# Fitting an antibody to a biotin carrier protein

How do you grip a surface where flexible methionines and small hydrophobic residues lie right beside a lysine and several acids? An antibody has to cover the greasy parts without stranding the charges. Our target is the biotin carboxyl carrier protein subunit of acetyl-CoA carboxylase, from Pseudomonadota.

Here is the target: MIEITSEMAGAIVALNFGPGDKVSPGDELVVMESMKMEMPVLSPASGTVSSVSVAEGDVVQAEQVLMTIA

And here is the starting antibody Fv: VH: QVQLQQSGAEVMKPGASVKISCKGTGYDFDKSYTEWVKQRPGHGLERIGEIIAGIGSINYNEKFRGKATFTADKSSKTAYMQLSSLTSEDSAVYYCARNEFLGGPEQYWGQGTSVTVSS VL: DVLMTQTPLSLPVSLGDQASISCRSSQSLLHEGIGQVLEWYLQKPGQSPKLLIYKVSDLASGVPDRFSGSGSGTDFTLKISRVEAEDLGVYYCFQANEYGATFGGGTKLEIK

Computed backbone of the complex, before any changes:
């Protein structure tokens, strides 16, 4: 179980993967906006998305869990 | 139309505290963040820090930790900055600026609040 | 922390001239996987600062295209192709990262 977290506070621009989706290293799981810049959140590993804890448009804190990969 | 209104000028004695307000209209307070900026004559602009009121996130420039305290009132869409233990170094114009997440490059500034610390 | 050095401190011009303002950071603003957070602001006499350029080169809303930004790493430039009276004031560059944010010292654009 790998927790995917935000490095900075910001807003969720896009969720590109959802529960049940298979992912590979480097896949753009989430696109965030921080400091007026869009920033991708990449998968560190292969696996399947098990949960998503956020929605597009949400404002999140630094280190907040966005989704999990099993 | 976005409009930020700051509280009026303050003349303070050394050692006192002052609280500056920044009230906004015409934007989504919950999806925005407020920055505070200091401007002393001859010193340019200096960023104090930011608050994201909707989630309670606060970041201070380390230079201002213990000097500035940010709060907000969501119902009145007002951000506050308190400056404590005032010295002549705190005499400046203070600005609030607002950025809205997912709102593009829009940024809005208050008119500034002059704080003068004199004995 | 990142020191932002602007040159010149004062830039006298005639209306219609091209103007160029330099900003240099004490360390590279390149951050792997993230763009460069480098902004330019104008503060006109008696007014609050206004965002002109973000992401090094992108114009903020309502900013005329005679303004342009360029640069990378440690060296950044703001250019005004034809100076108008409304462009006079003090220009600041600004950088941010996850550890802090700083303004440059300012460049006053004024009439000769």
């Amino acid at each position: 179980m790998i927790e995917i977290t935000s490095e900075m506070a910001g807003a969720i621009v896009a969720l590109n993967f959802g529960p049940g989706d298979k992912v590979s290293p480097g896949d753009e799981l989430v696109v965030m906006e921080s400091m007026k810049m869009e920033m991708p959140v990449l998968s560190p590993a292969s696996g399947t998305v098990s949960s998503v804890s956020v929605a597009e448009g949400d404002v999140v804190q630094a280190e907040q869990v966005l989704m999990t990969i099993a | 139309q976005v409009q930020l209104q700051q509280s009026g000028a303050e003349v303070m004695k050394p050692g006192a505290s002052v609280k500056i307000s920044c009230k906004g209209t015409g934007y989504d307070f919950d999806k925005s963040y407020t920055e505070w900026v200091k401007q002393r004559p001859g010193h340019g602009l200096e960023r104090i820090g930011e608050i994201i009121a909707g989630i309670g996130s606060i970041n201070y420039n380390e230079k201002f930790r213990g000097k500035a305290t940010f709060t907000a009132d969501k119902s009145s869409k007002t951000a506050y900055m308190q400056l404590s233990s005032l010295t002549s170094e705190d005499s400046a114009v203070y600005y609030c600026a607002r950025n809205e997440f997912l709102g593009g490059p829009e940024q809005y500034w208050g008119q500034g609040t002059s704080v003068t610390v004199s004995s | 922390d990142v020191l932002m050095t602007q040159t010149p401190l004062s830039l006298p011009v005639s209306l219609g001239d091209q103007a160029s303002i330099s900003c240099r950071s004490s360390q590279s603003l390149l951050h792997e996987g993230i763009g460069q957070v480098l902004e330019w602001y104008l503060q006109k006499p008696g007014q609050s600062p206004k965002l002109l350029i973000y992401k090094v080169s992108d114009l903020a809303s309502g900013v005329p295209d005679r303004f342009s930004g360029s640069g990378s790493g440690t060296d950044f430039t703001l250019k005004i192709s034809r100076v108008e009276a409304e462009d006079l004031g003090v220009y600041y560059c600004f950088q941010a990262n996850e550890y802090g944010a700083t303004f440059g010292g300012g460049t006053k654009l004024e009439i000769k």

Every structure and effect here comes from computation, and none has been confirmed by experiment. Numbering runs sequentially along each chain, with no antibody numbering scheme. At each step, a script makes replacements in the best design so far.

## The light-chain edge and the second heavy-chain loop

We begin with light-chain glycine 35 to serine, where the glycine grazes target Met37. The predicted effect on binding is neutral, so we keep the starting design. The serine hydrogen-bonds to the backbone of target Glu38, but perhaps such bonds only repay the cost of displacing water.

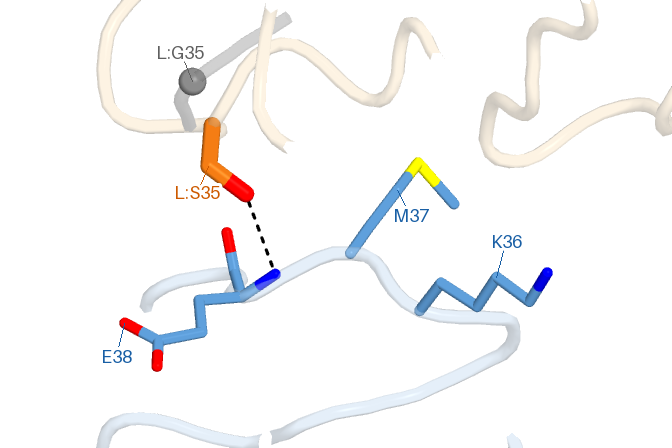
Light-chain glycine 35 to serine by target Lys36, Met37 and Glu38, with the old binder laid onto the new pose and the old side chain gray, the new orange and the target blue. Here and below, any dashes link polar atoms that lie close in one sampled model; only those that persist from model to model count as bonds in the text.

Step two combines heavy-chain isoleucine 55 to valine and glycine 104 to arginine with light-chain asparagine 97 to threonine and glutamate 98 to leucine. On the target, Ile55 touches Val59 and Gln61, Asn97 brushes Met35, and Glu98 lies against Met8; Gly104 has no steady partner. The prediction flags a possible affinity gain, and all four go forward. Val55 adds target Val60 while giving up a backbone hydrogen bond to Gln61, and Leu98 settles on target Met37. Better hydrophobic matching may explain it, though no single replacement can take the credit.

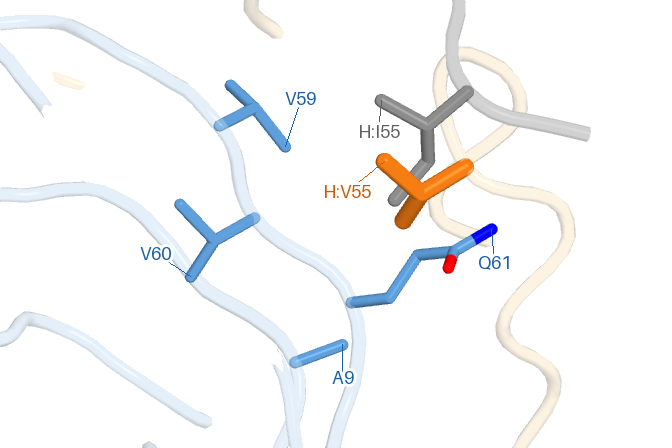
Heavy-chain isoleucine 55 to valine, with target Ala9, Val59, Val60 and Gln61.

Now take heavy-chain isoleucine 52 to threonine, where the isoleucine rests on target Ala9. Predicted binding decreases, and isoleucine stays. Threonine only skims Ala9 and Val59, and light-chain Phe94 loses target Lys36. The smaller, polar side chain probably covers this patch less well.

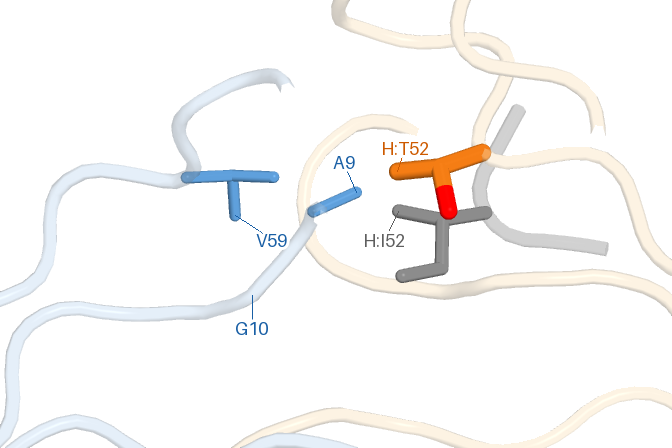
Heavy-chain isoleucine 52 to threonine, with target Ala9, Gly10 and Val59.

Nearby we try heavy-chain glycine 54 to alanine, at a position with no steady target contact. Binding probably improves in the model, so we adopt it. Alanine just reaches target Val59, although light-chain Glu39 packs less against Lys36. The methyl group may fill a little space or steady the loop.

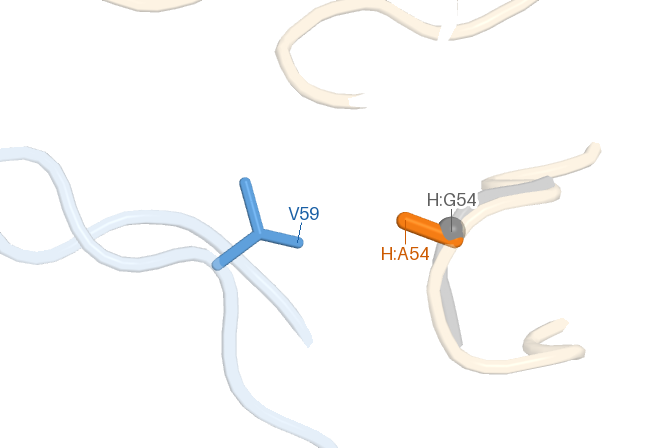
Heavy-chain glycine 54 to alanine, with target Val59.

## The methionine patch and the third heavy-chain loop

Step five is light-chain isoleucine 34 to tryptophan. The isoleucine lies across target Met37 and Met39. The computed effect is unfavorable, and we leave it behind. Tryptophan reaches target Glu7, Met8, Met35 and Met39, but Met37 slips away, and heavy-chain Glu35 loses its salt bridge to target Lys36. The large ring seems to gain its contacts by shifting the whole fit.

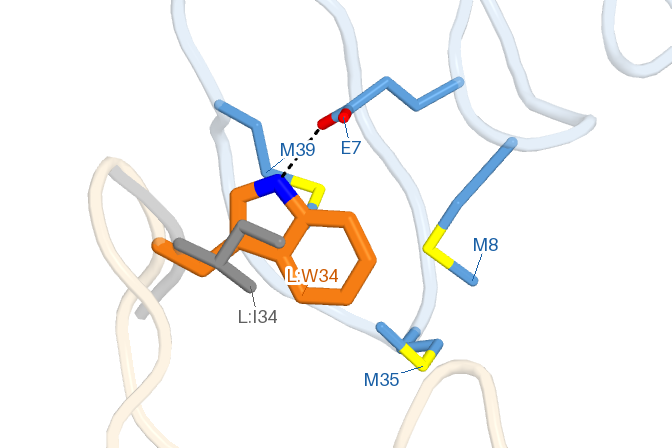
Light-chain isoleucine 34 to tryptophan by target Glu7, Met8, Met35 and Met39, with the old binder laid onto the new pose.

Next come heavy-chain tyrosine 33 to tryptophan, valine 55 to phenylalanine and phenylalanine 101 to leucine, plus light-chain threonine 97 to aspartate. Phe101 covers target Gly10, Ala11, Glu33 and Val59, and Val55 covers Val59 through Gln61. Tyr33 grazes target Glu33 and Lys36, and Thr97 grazes Met35 and Met37. The warning here is of a large predicted affinity loss, so we discard the set. No reliable complex emerges, leaving no contacts to explain why.

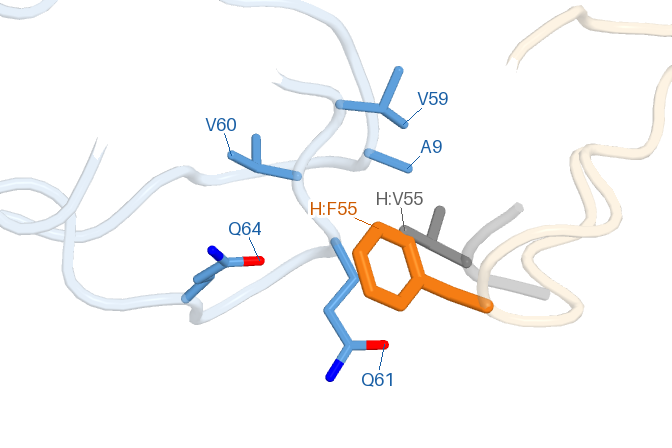
Heavy-chain valine 55 to phenylalanine, with target Ala9, Val59, Val60, Gln61 and Gln64.

Step seven pairs heavy-chain threonine 34 to serine with leucine 102 to methionine. Thr34 has no steady contact, while Leu102 touches target Ala11 and Val13 and makes a backbone hydrogen bond to Glu33. We see an increase in predicted binding and keep both. Methionine preserves that bond and Val13, trading Ala11 for Gly57. Its flexibility may suit the surface, though the serine could contribute indirectly.

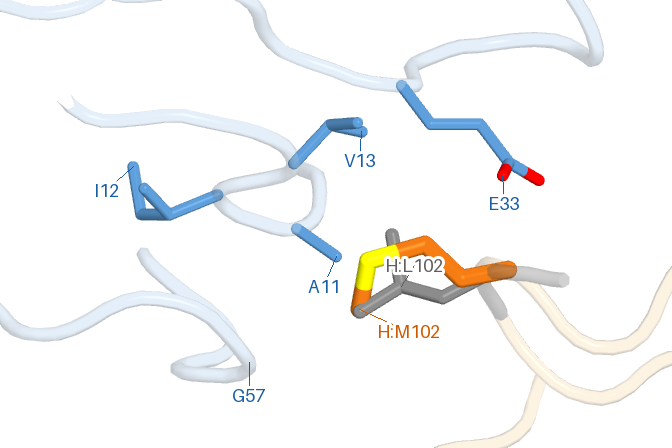
Heavy-chain leucine 102 to methionine, with target Ala11, Ile12, Val13, Glu33 and Gly57.

Then we try heavy-chain glutamate 50 to aspartate, asparagine 99 to leucine and phenylalanine 101 to tyrosine, with light-chain threonine 97 to histidine. Asn99 hydrogen-bonds to target Lys36, Glu50 brushes Met35, and Phe101 and Thr97 sit as before. Modelled binding probably deteriorates sharply, and none is kept. Tyrosine retains the phenylalanine's partners, but Leu99 offers Lys36 only a greasy surface. Losing that polar partner may be costly, even though light-chain Tyr41 supplies a new hydrogen bond.

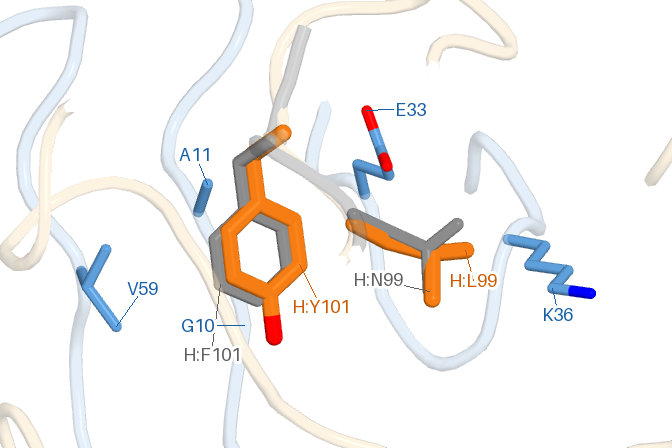
Heavy-chain phenylalanine 101 to tyrosine and asparagine 99 to leucine, with target Gly10, Ala11, Glu33, Lys36 and Val59.

## The rim around Val59

Step nine makes heavy-chain lysine 31 to methionine and valine 55 to isoleucine, with light-chain glycine 33 to asparagine and alanine 96 to leucine. Lys31 hydrogen-bonds to the backbone of target Gly57, and Val55 spans Val59 through Gln61. Gly33 skims target Glu38 and Pro40, and Ala96 skims Met35 and Met37. The predicted effect is strongly unfavorable, so we drop them. Asn33 and Leu96 pack more closely, yet the Gly57 bond, the Val60 contact and light-chain Phe94's hold on Lys36 all vanish. Those losses may outweigh the added packing.

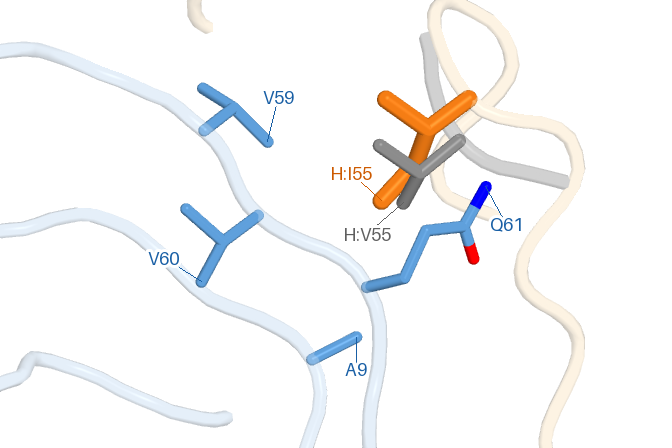
Heavy-chain valine 55 to isoleucine, with target Ala9, Val59, Val60 and Gln61.

Consider heavy-chain aspartate 30 to threonine with light-chain aspartate 58 to asparagine. The first aspartate grazes target Val59, and the second has no steady partner. This pair carries a possible affinity loss in the prediction and is set aside. Both positions stay peripheral, and polar contacts to target Lys36 and Glu38 actually appear elsewhere, so the contacts do not explain it.

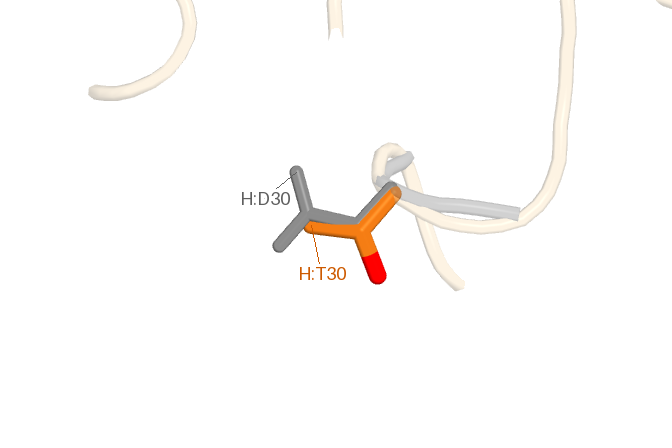
Heavy-chain aspartate 30 to threonine, with no target residue near enough to draw.

Step eleven stays within the heavy chain: glutamate 50 to lysine, isoleucine 52 to valine, serine 57 to isoleucine and glutamine 107 to methionine. Ile52 rests on target Ala9, while Glu50, Ser57 and Gln107 brush Met35, Ala9 and Lys36, respectively. Computed binding decreases steeply, and we move on without them. There is no trustworthy pose to inspect, so the charge reversal at 50 is only a suspect.

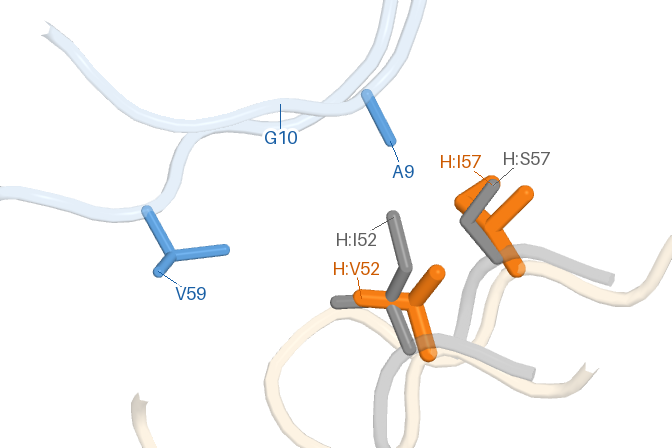
Heavy-chain isoleucine 52 to valine and serine 57 to isoleucine, with target Ala9, Gly10 and Val59.

## Around Lys36 and out to the periphery

Now we combine heavy-chain glutamate 100 to isoleucine and proline 105 to glycine with light-chain alanine 96 to methionine and alanine 101 to glycine. Only Ala96 touches the target, lightly, at Met35 and Met37. Binding is expected to improve, and this becomes the best design so far. Met96 packs against target Met35, Ile100 grazes Glu33, and light-chain Lys55 forms a salt bridge with Glu38. The added packing, or removing an acid near target Glu33, could each help.

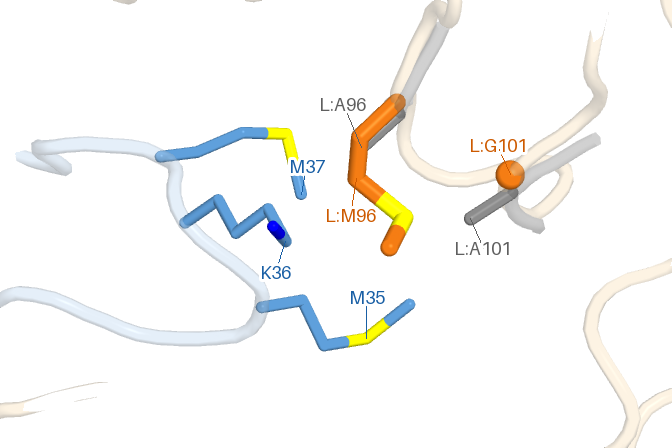
Light-chain alanine 96 to methionine and alanine 101 to glycine, with target Met35, Lys36 and Met37.

Step thirteen is heavy-chain glutamine 107 to arginine with light-chain glycine 100 to asparagine. The old residues lightly touch target Lys36 and Met35, respectively. The modelled effect is heavily unfavorable, and both are rejected. Arginine puts a positive charge beside Lys36, and the salt bridges to target Lys36 from heavy-chain Glu35 and to Glu38 from light-chain Lys55 break. Repulsion is a likely cause, though losing the glycine may matter too.

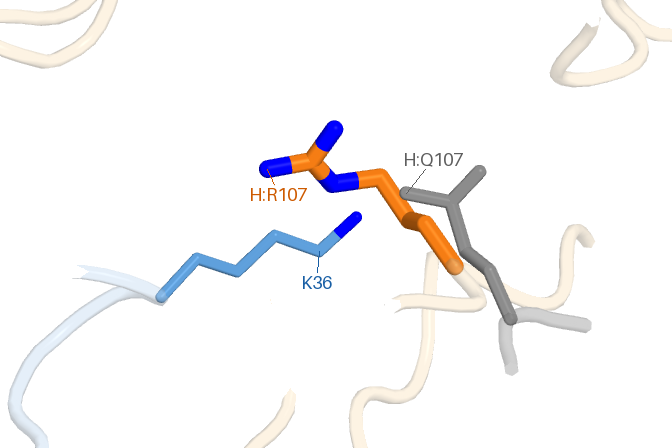
Heavy-chain glutamine 107 to arginine by target Lys36, with the old binder laid onto the new pose.

Next, in the heavy chain, come tyrosine 33 to asparagine, glutamate 50 to arginine, isoleucine 100 to valine and phenylalanine 101 to asparagine. Phe101 covers its patch around target Gly10, while the others graze Glu33, Met35 or Lys36. The prediction flags a severe affinity loss, so nothing carries over. The complex cannot be placed with confidence; removing two rings and reversing a charge are both plausible causes.

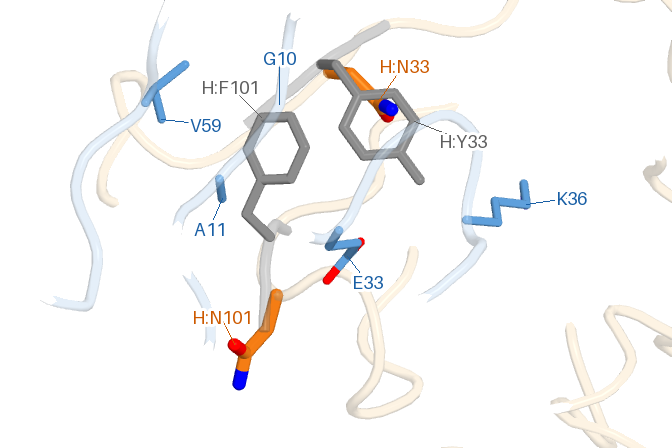
Heavy-chain phenylalanine 101 to asparagine and tyrosine 33 to asparagine, with the variant laid onto the earlier design's pose by target Gly10, Ala11, Glu33, Lys36 and Val59.

Step fifteen pairs heavy-chain glycine 56 to aspartate with light-chain leucine 59 to arginine, neither in steady contact with the target. Predicted binding shows essentially no change, and we keep the existing design. The new charges find no target partners either, which probably explains it.

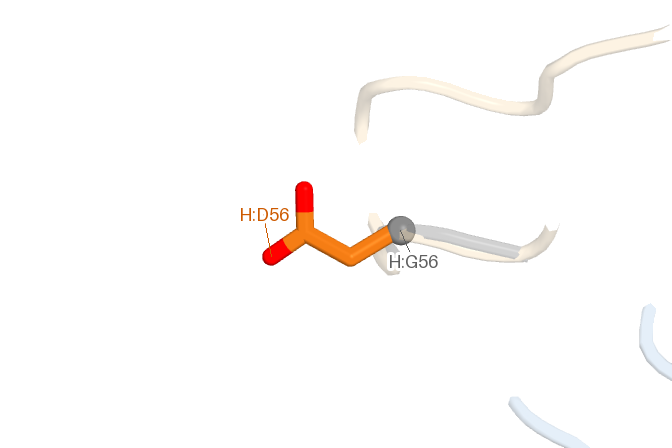
Heavy-chain glycine 56 to aspartate, with no target residue near enough to draw.

## What this target wants

The best design overall carries steps two, four, seven and twelve, and is predicted to bind far better than the start.

Its sequence is: VH: QVQLQQSGAEVMKPGASVKISCKGTGYDFDKSYSEWVKQRPGHGLERIGEIIAAVGSINYNEKFRGKATFTADKSSKTAYMQLSSLTSEDSAVYYCARNIFMGRGEQYWGQGTSVTVSS VL: DVLMTQTPLSLPVSLGDQASISCRSSQSLLHEGIGQVLEWYLQKPGQSPKLLIYKVSDLASGVPDRFSGSGSGTDFTLKISRVEAEDLGVYYCFQMTLYGGTFGGGTKLEIK

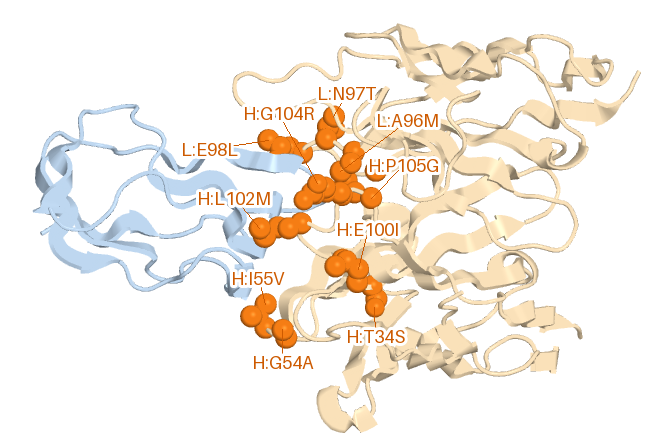
The whole final complex, with the target pale blue, the binder pale orange and side chains that differ from the start as orange spheres.

The predictions favor surrounding target Lys36 with acids, heavy-chain Glu35 and light-chain Glu39, while light-chain Val37 and Phe94 pack against it. Heavy-chain Lys31 and light-chain Lys55 supply polar links to the target's Gly57 backbone and Glu38.

For the target's methionines, they favor aliphatic side chains: light-chain Ile34, Met96 and Leu98. Across target Ala9 to Val13 and Val59 to Gln61, they favor heavy-chain Ile52, Val55, Phe101 and Met102, with a small alanine at 54.

They disfavor tryptophan at light-chain 34 and threonine at heavy-chain 52. More tentatively, because these replacements came in groups, they argue against positive charge near target Lys36 and against replacing heavy-chain Glu50, Asn99 or Phe101. Extra contacts seem to be worth little when they disturb the partners of that lysine.